Mutating a minibinder against a sigma-70 region 4 protein

The target, an RNA polymerase sigma-70 region 4 domain-containing protein from Bacillota: MDLYAYTKPRGILMKKHDIDEMFSEIYRSTYPAVSRYVFFKMDRIEESKDILQNVYVDLYHDALVKGKKIDEPEAYLIKIAQNKIANFYKKAKRIVVQDTDEDWVQNIPEDSDSALEAIQHATSDAIWGIIDTMEALDQKILVARFRYEMTFPEIAETMAIKEEKIKARYYRSIKKIQKSLDI

The starting binder, 68 residues long: MDEELRRFLQLMIPAQREILIENFPLTEAERETIDRLLSEAKSARSEREFRRALSELEDIYFRAFRRQ

This is the structural model for those sequences.
């Protein structure tokens, strides 16, 4: 889809409703991928939602007001998101709560395969109710494994965290879920 | 300007509904909440109201995605 054809200032007049339909289609077709990217790069979902809204507002402005040619909307939106995320952390001056490596390196739970099997038989609502009570990092690791089917190396690279720490937190979370469900 | 910003926030809200319907089996409660949010967006007058409605739709998206 070529957004540039809708915003050309010279001689091609597009009706406003046609431009609106084009934007809506781009939104629908790209939101799953762009939201995944932002979700994994941000610490909190509330800021992720704000970033996502502003990414699409910028696309509308760039394509429709400024007449910028956009050949690959998904890649363009990811670039906007990257910039907004970087600016968010620069301005926020966040103090990162540091998890200690000692707690996780030495404490990979035994019988983690058994816990996984038990959880497979529990209802999805029950599992996600327990996950909602966990730390944000643990929730992201579980989402990455269960929904995005990411490997531990992929999660570690994406989050810039040691693979051993990712695995330890994952299996501890699995055991916590099993115990909370009494299974 | 405010009118233009209002315009494309209004575009995002029904588009988010379509994303939800296309990608997930939604519960009855979720469908009712989505219908209410779209109705409220038609009556919204401020950027804050539009963004809040969209934020609630995004909450439904993330919950539905995790549930799958």

The site is helical. Binder helix 1 lies against the target's F23, Y27, Y31, Y56, V57 and Y60, with salt bridges to D20 and R28. Binder helix 3 meets the target's polar K49 and Q53 and its greasy F39 and I45, and the binder's tail reaches toward target R147. Each mutant is compared with its parent, the best design so far. All structures and effects here are computed predictions, and real binding may differ.

1. What does Q16->G/Q68->M do to the starting binder? It is predicted to impair binding greatly. Binder Q16 hydrogen-bonds to target Y27 and rests on both Y27 and Y31, whereas glycine hardly reaches Y27. At the tail, M68 gives up a backbone hydrogen bond to target R147. Glycine also tends to destabilize a helix, so position 16 is a plausible culprit, though the mutations are not separated. The parent stays.

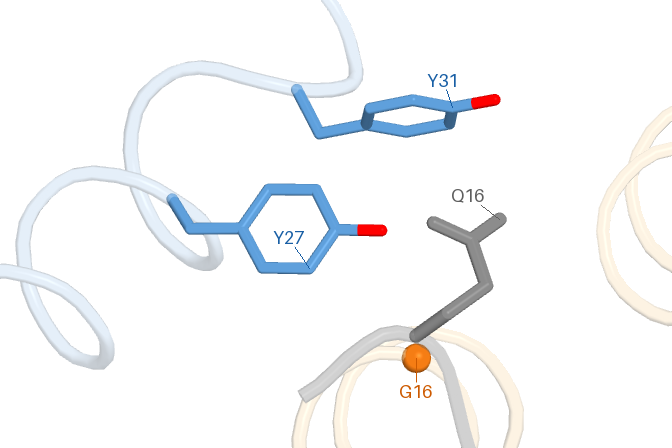
Q16->G beside target Y27 and Y31, with the old side chain gray, the new one orange and target residues blue. Dashes in these pictures mark polar contacts in a single prediction; the text follows the consensus of the predictions, so the two can differ.

2. How does helix 3 respond to L54->K/S55->D? The calculation strongly disfavors the pair, and it is dropped. Binder K54 still lies against target Q53 and adds a hydrogen bond to it. D55 might seem a natural partner for target K49, yet it loses the serine's hydrogen bond and scarcely meets the lysine. Binder M12 also slips off target F23 and Y56, suggesting that the disturbance spreads to helix 1.

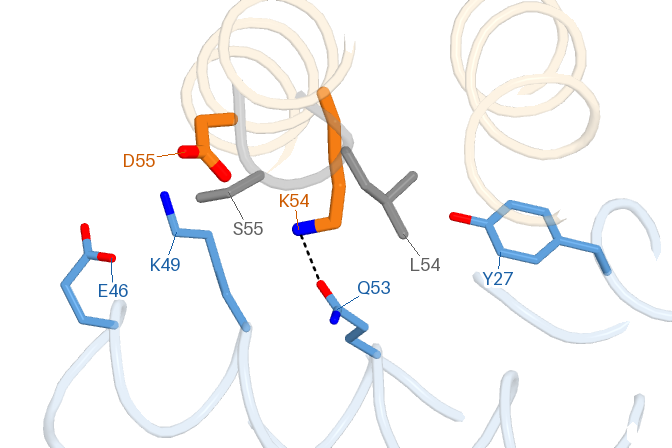
L54->K and S55->D with target Y27, E46, K49 and Q53.

3. And if the lysine has a different companion, in L54->K/R67->Q? This is a poorer predicted binder, by a smaller margin, and the parent stands. Binder K54 again bonds to target Q53, while Q67 loses the backbone hydrogen bonds that R67 makes to target S124 and R147. Binder M12 again leaves target Y56. An extra hydrogen bond evidently need not mean a better interface.

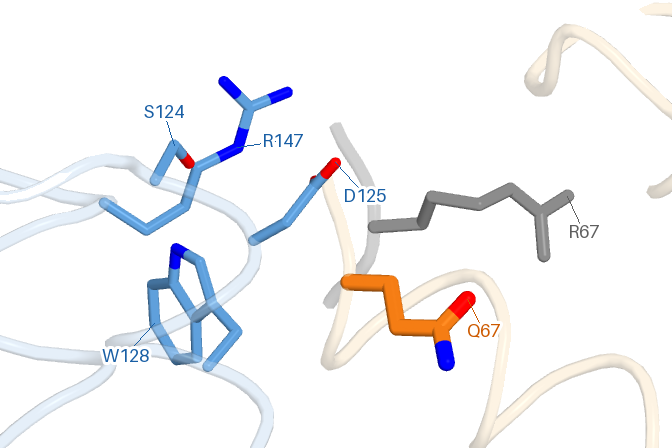
R67->Q near target S124, D125, W128 and R147.

4. What follows from Q16->H/F62->L? Predicted binding is essentially unchanged, so neither mutation is kept. Binder H16 reproduces the glutamine's hydrogen bond to target Y27 and its packing on Y27 and Y31. Binder F62 spans target S35, F39, I45 and L52, and the smaller leucine retains only F39. That patch seems not to need the whole ring.

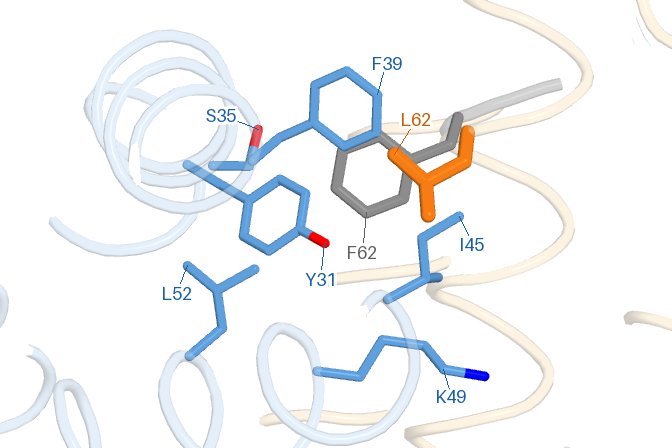
F62->L among target Y31, S35, F39, I45, K49 and L52.

5. Where does L54->A/Y61->H lead? To a large predicted loss, and the mutant is discarded. In the parent, binder L54 leans on target Q53 and binder Y61 on target Y31. Both replacements offer less hydrophobic surface, which may matter, but the mutant's placement is too uncertain for its contacts to explain anything.

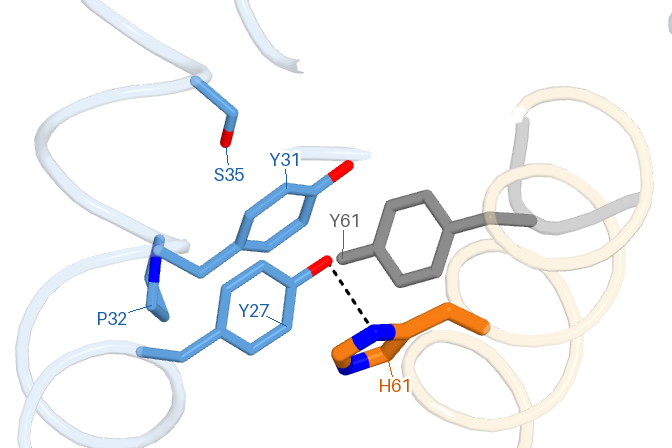
Binder Y61->H with target Y27, Y31, P32 and S35.

6. What about two larger side chains, A15->E/S55->W? They are predicted to impair binding severely and are not retained. Binder A15 touches only target Y27, whereas glutamate adds a hydrogen bond to S24 and a salt bridge to R28. Binder W55 lies across target E46 and K49 but forfeits the serine's hydrogen bond, and binder E58 loses its bond to target Y31. The bulky indole may sit poorly on this charged surface.

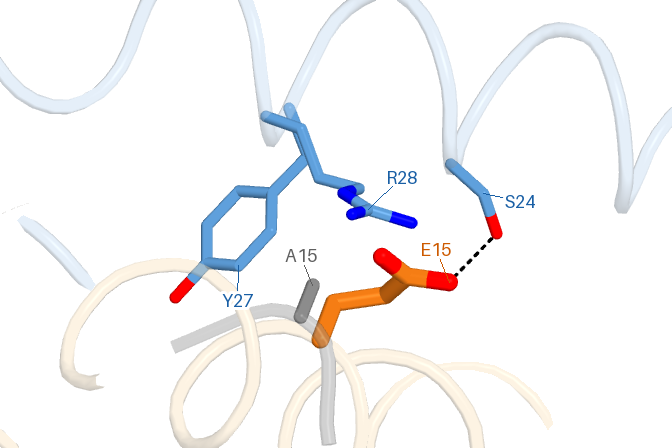
A15->E beside target S24, Y27 and R28.

7. How does helix 1 take the hydrophobic pair E4->F/A15->L? The calculation finds little difference, and the parent remains. Binder E4 only grazes the target, while phenylalanine settles against target L3, Y60 and H61. Binder L15 extends over target F23, S24, Y27 and R28. Losses elsewhere, including the hydrogen bond from binder E58 to target Y31, may offset this added packing.

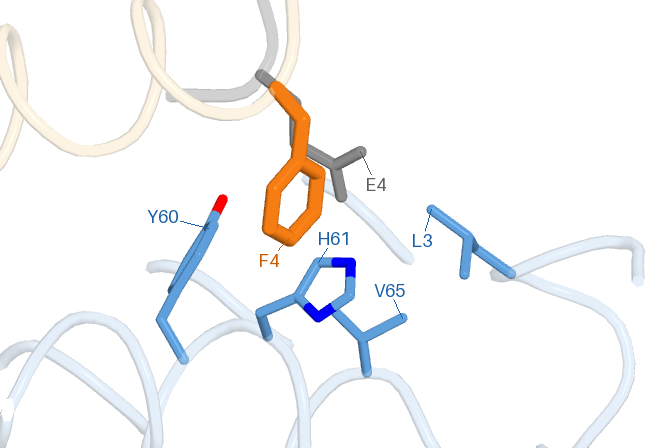
E4->F with target L3, Y60, H61 and V65.

8. What happens with the conservative pair L54->V/Y61->F? It is a far poorer predicted binder and is set aside. Binder V54 still touches target Q53, and F61 still touches target Y31, although in helix 1 M12 loses its packing on target Y56 and Q16 on Y27. These contacts hardly explain so large an effect. Valine's low helix propensity or the missing tyrosine hydroxyl could contribute.

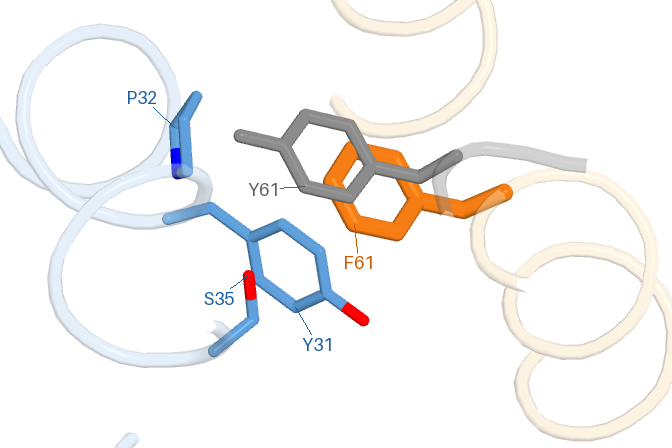
Y61->F near target Y31, P32 and S35.

9. What comes of A15->E/F62->Y? Predicted binding holds about level, and the parent is unchanged. Binder E15 again forms a salt bridge with target R28, and Y62 keeps target F39 and I45 while releasing S35 and L52. Since glutamate at 15 is tolerated here, suspicion for the loss in mutant 6 shifts toward the tryptophan at 55.

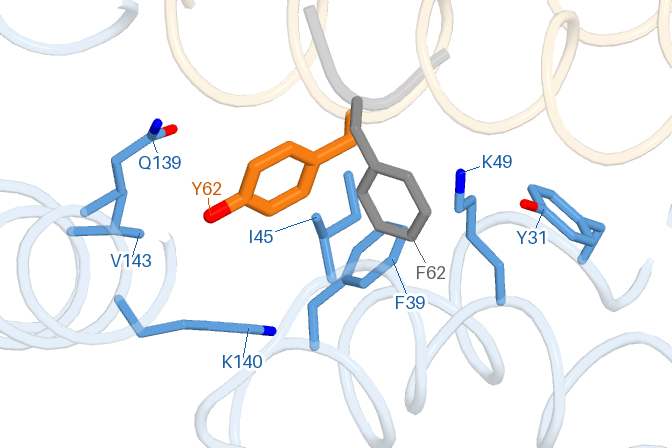
F62->Y with target Y31, F39, I45, K49, Q139, K140 and V143.

10. How does R7->H/L54->S fare? It is heavily disfavored by the calculation and goes no further. Binder H7 trades the arginine's salt bridge with target D20 for a hydrogen bond, while avoiding a like charge beside target K16. Binder S54 has almost no contact with target Q53, and M12 once more leaves target Y56. Either mutation could be costly, but replacing L54 is a recurring feature of the losses.

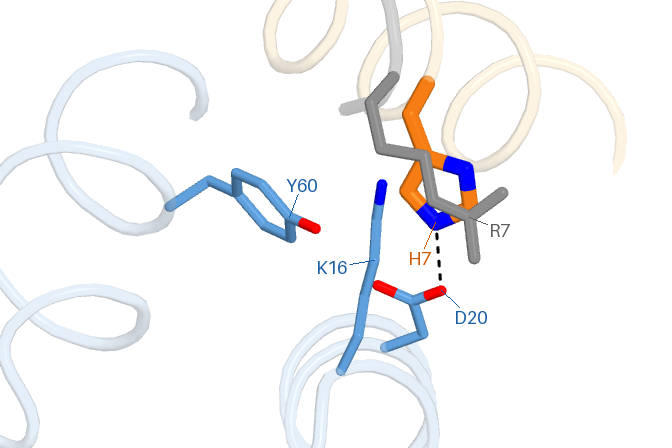
R7->H beside target K16, D20 and Y60.

11. What is the effect of F8->P/Q16->H? It is predicted to improve binding, and this mutant becomes the parent. Binder F8 rests on target V57 and Y60; proline keeps both and adds F23 and H61. Binder H16 preserves the glutamine's contacts. Nearby, binder R7 now packs against target Y60, L9 meets V57, and the E4 backbone bonds to target H61. Proline often disrupts helices, but near the start of this one its compact ring may allow a closer approach. That is an inference, as proline is never tested alone.

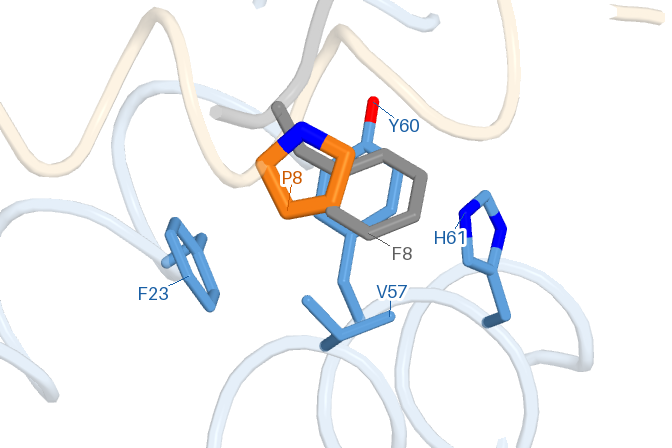
F8->P against target F23, V57, Y60 and H61.

12. On this new parent, what does M12->L/R66->M change? Very little in predicted binding, so it is not adopted. Binder L12 fills the same aromatic pocket as methionine, formed by target F23, Y27 and Y56. Binder M66 exchanges the arginine's hydrogen bonds and its salt bridge with target D132 for hydrophobic contact with W128, I131 and V143. Those polar links appear replaceable.

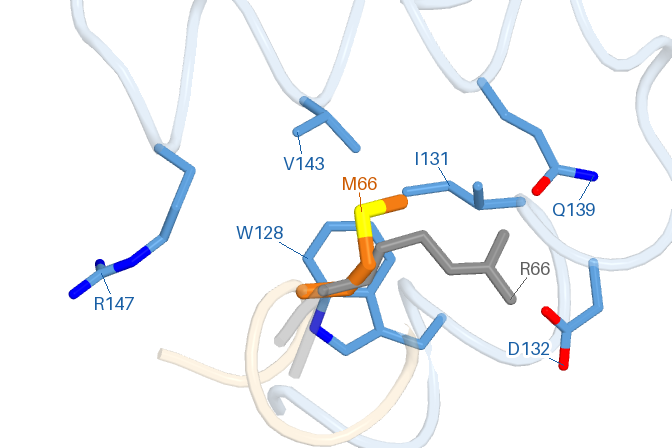
R66->M with target W128, I131, D132, Q139, V143 and R147.

13. What does L54->K/E58->G bring? A steep predicted loss, leaving the parent in place. Binder K54 now hydrogen-bonds to target Y27 while touching Q53. Binder E58 bonds to target Y31 and Q53 and lies along K49, but glycine holds no lasting contact. A flexible glycine in mid-helix could compound the cost of a charge where leucine had been.

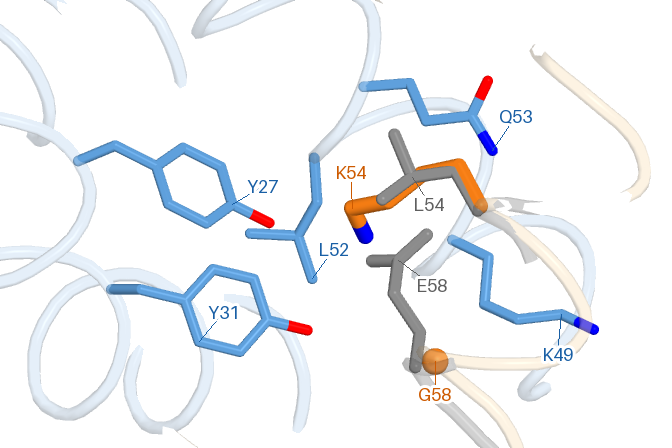
L54->K and E58->G with target Y27, Y31, K49, L52 and Q53.

14. How does the calculation treat S55->W/Y61->M? It disfavors the mutant, which is passed over. Binder W55 packs on target K49 and bonds to D50, in place of the serine's bond to K49. Binder M61 keeps the tyrosine's contact with target Y31. Meanwhile binder E58 loses its bond to target Q53, and D59 its packing on K49. The indole may be crowding its neighbors, though the loss of the ring at 61 could also count.

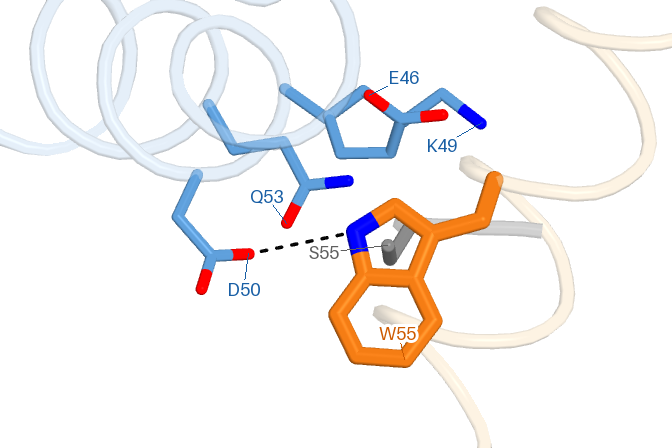
S55->W near target E46, K49, D50 and Q53.

15. What results from E18->W/E58->R? The pair is predicted to impair binding and is not carried forward. Binder W18 packs on target R28 as glutamate does, but without a complementary charge. Binder R58 bonds to target Y27 and Q53 and brings a positive charge up against K49, while binder R51 loses its bonds to Q53. Both mutations remove an acid from beside a basic target residue, a plausible source of the loss.

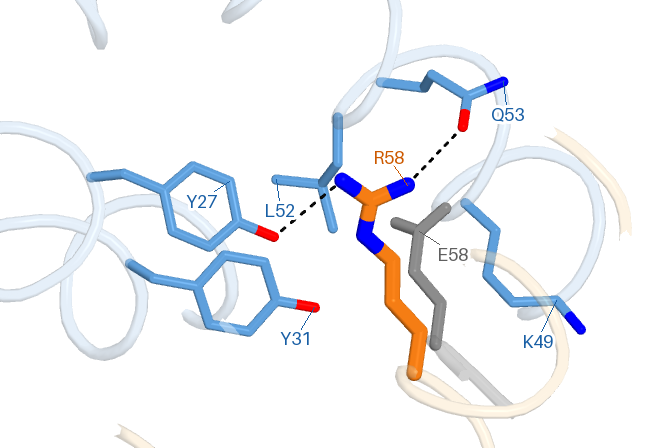
E58->R among target Y27, Y31, K49, L52 and Q53.

16. And L9->W/F62->L? This is a better predicted binder, and it takes over as parent. Binder L9 touches only target V57, whereas the broad tryptophan ring covers Q53 as well. Binder L62 holds target F39 and I45 while letting go of S35, and Y61 gains target P32. Some contacts lapse, including the salt bridge from binder R66 to target D132. F62->L was part of a neutral pair earlier, which points toward the tryptophan without isolating it.

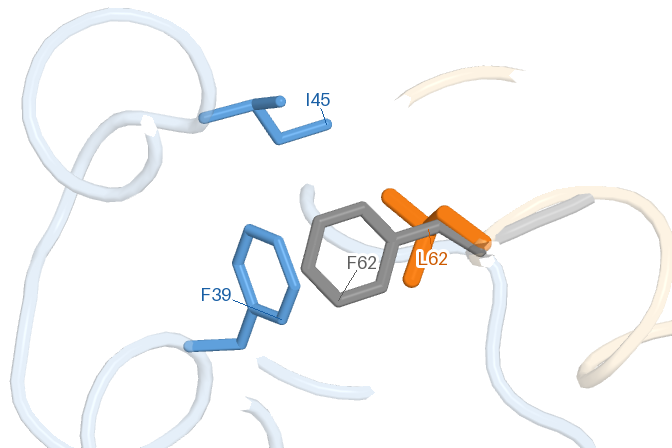
F62->L beside target F39 and I45, with the old binder overlaid on the new pose.

17. What does H16->Q/E58->M do? It is about neutral in the calculation, so the parent is retained. Binder Q16 makes the same contacts with target Y27 and Y31 as histidine. Binder M58 cannot form the glutamate's hydrogen bonds, but it packs along target Y31, K49 and Q53. Position 58 apparently does not require a negative charge.

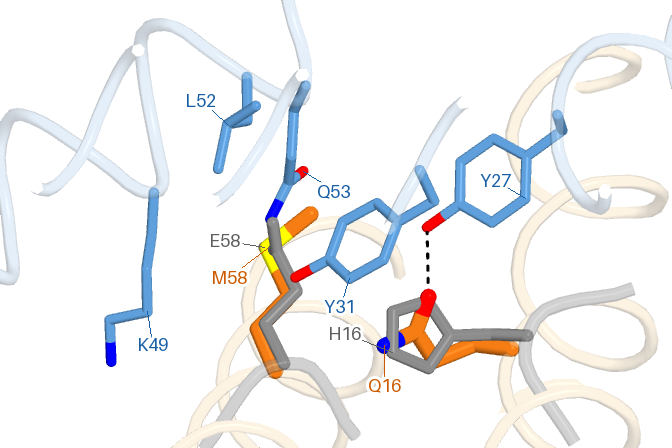
H16->Q and E58->M with target Y27, Y31, K49, L52 and Q53.

18. What is the outcome of E58->S/R66->N? There is no clear predicted gain or loss, and the parent stays. Binder S58 keeps the hydrogen bond to target Y31 and the contact with K49, giving up the bond to Q53. In this parent binder R66 only brushes the target, and N66 does no more, so there seems little to lose at that position.

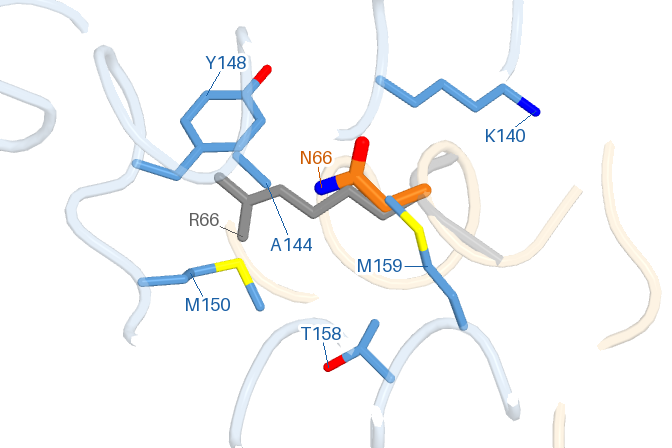
R66->N with target K140, A144, Y148, M150, T158 and M159, the old binder overlaid on the new pose.

The best design overall is mutant 16, which carries F8->P/L9->W/Q16->H/F62->L. It is a far better predicted binder than the starting design, and its interface is modelled with confidence.

Its sequence: MDEELRRPWQLMIPAHREILIENFPLTEAERETIDRLLSEAKSARSEREFRRALSELEDIYLRAFRRQ

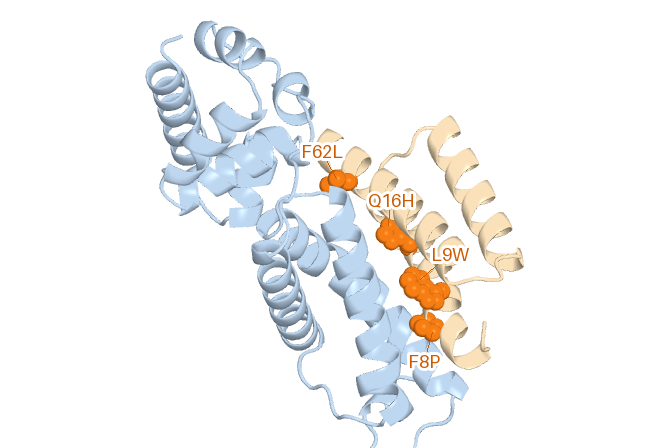
The whole final complex, with the target pale blue, the binder pale orange and the side chains that differ from the start as orange spheres.

What, then, does this target want? The predictions favor close hydrophobic packing of binder helix 1 on the target's aromatic face: compact P8 against F23, Y60 and H61, broad W9 over Q53 and V57, and L11, methionine or leucine at 12, and I19 along the rest. Binder position 16 suits glutamine or histidine, both able to bond to target Y27 while packing on Y31. Binder R7 and E18 complement the charges of target D20 and R28.

On binder helix 3, the predictions favor keeping L54 and R51 against target Q53, small polar S55 and acidic D59 beside K49, and Y61 on Y31. Every mutant altering binder 54, 55 or 61 is a predicted loss, although each carries a second mutation. Binder 62 accepts leucine, phenylalanine or tyrosine against target F39, and 58 accepts glutamate, methionine or serine. Binder 15 and 66 are permissive, and the tail is absent from the final design's main contacts.

The calculation disfavors mutants with glycine at binder 16 or 58, with tryptophan or aspartate at 55, or with arginine at 58 beside target K49. It also gives no reason to trade the leucine at 54 for a new hydrogen bond.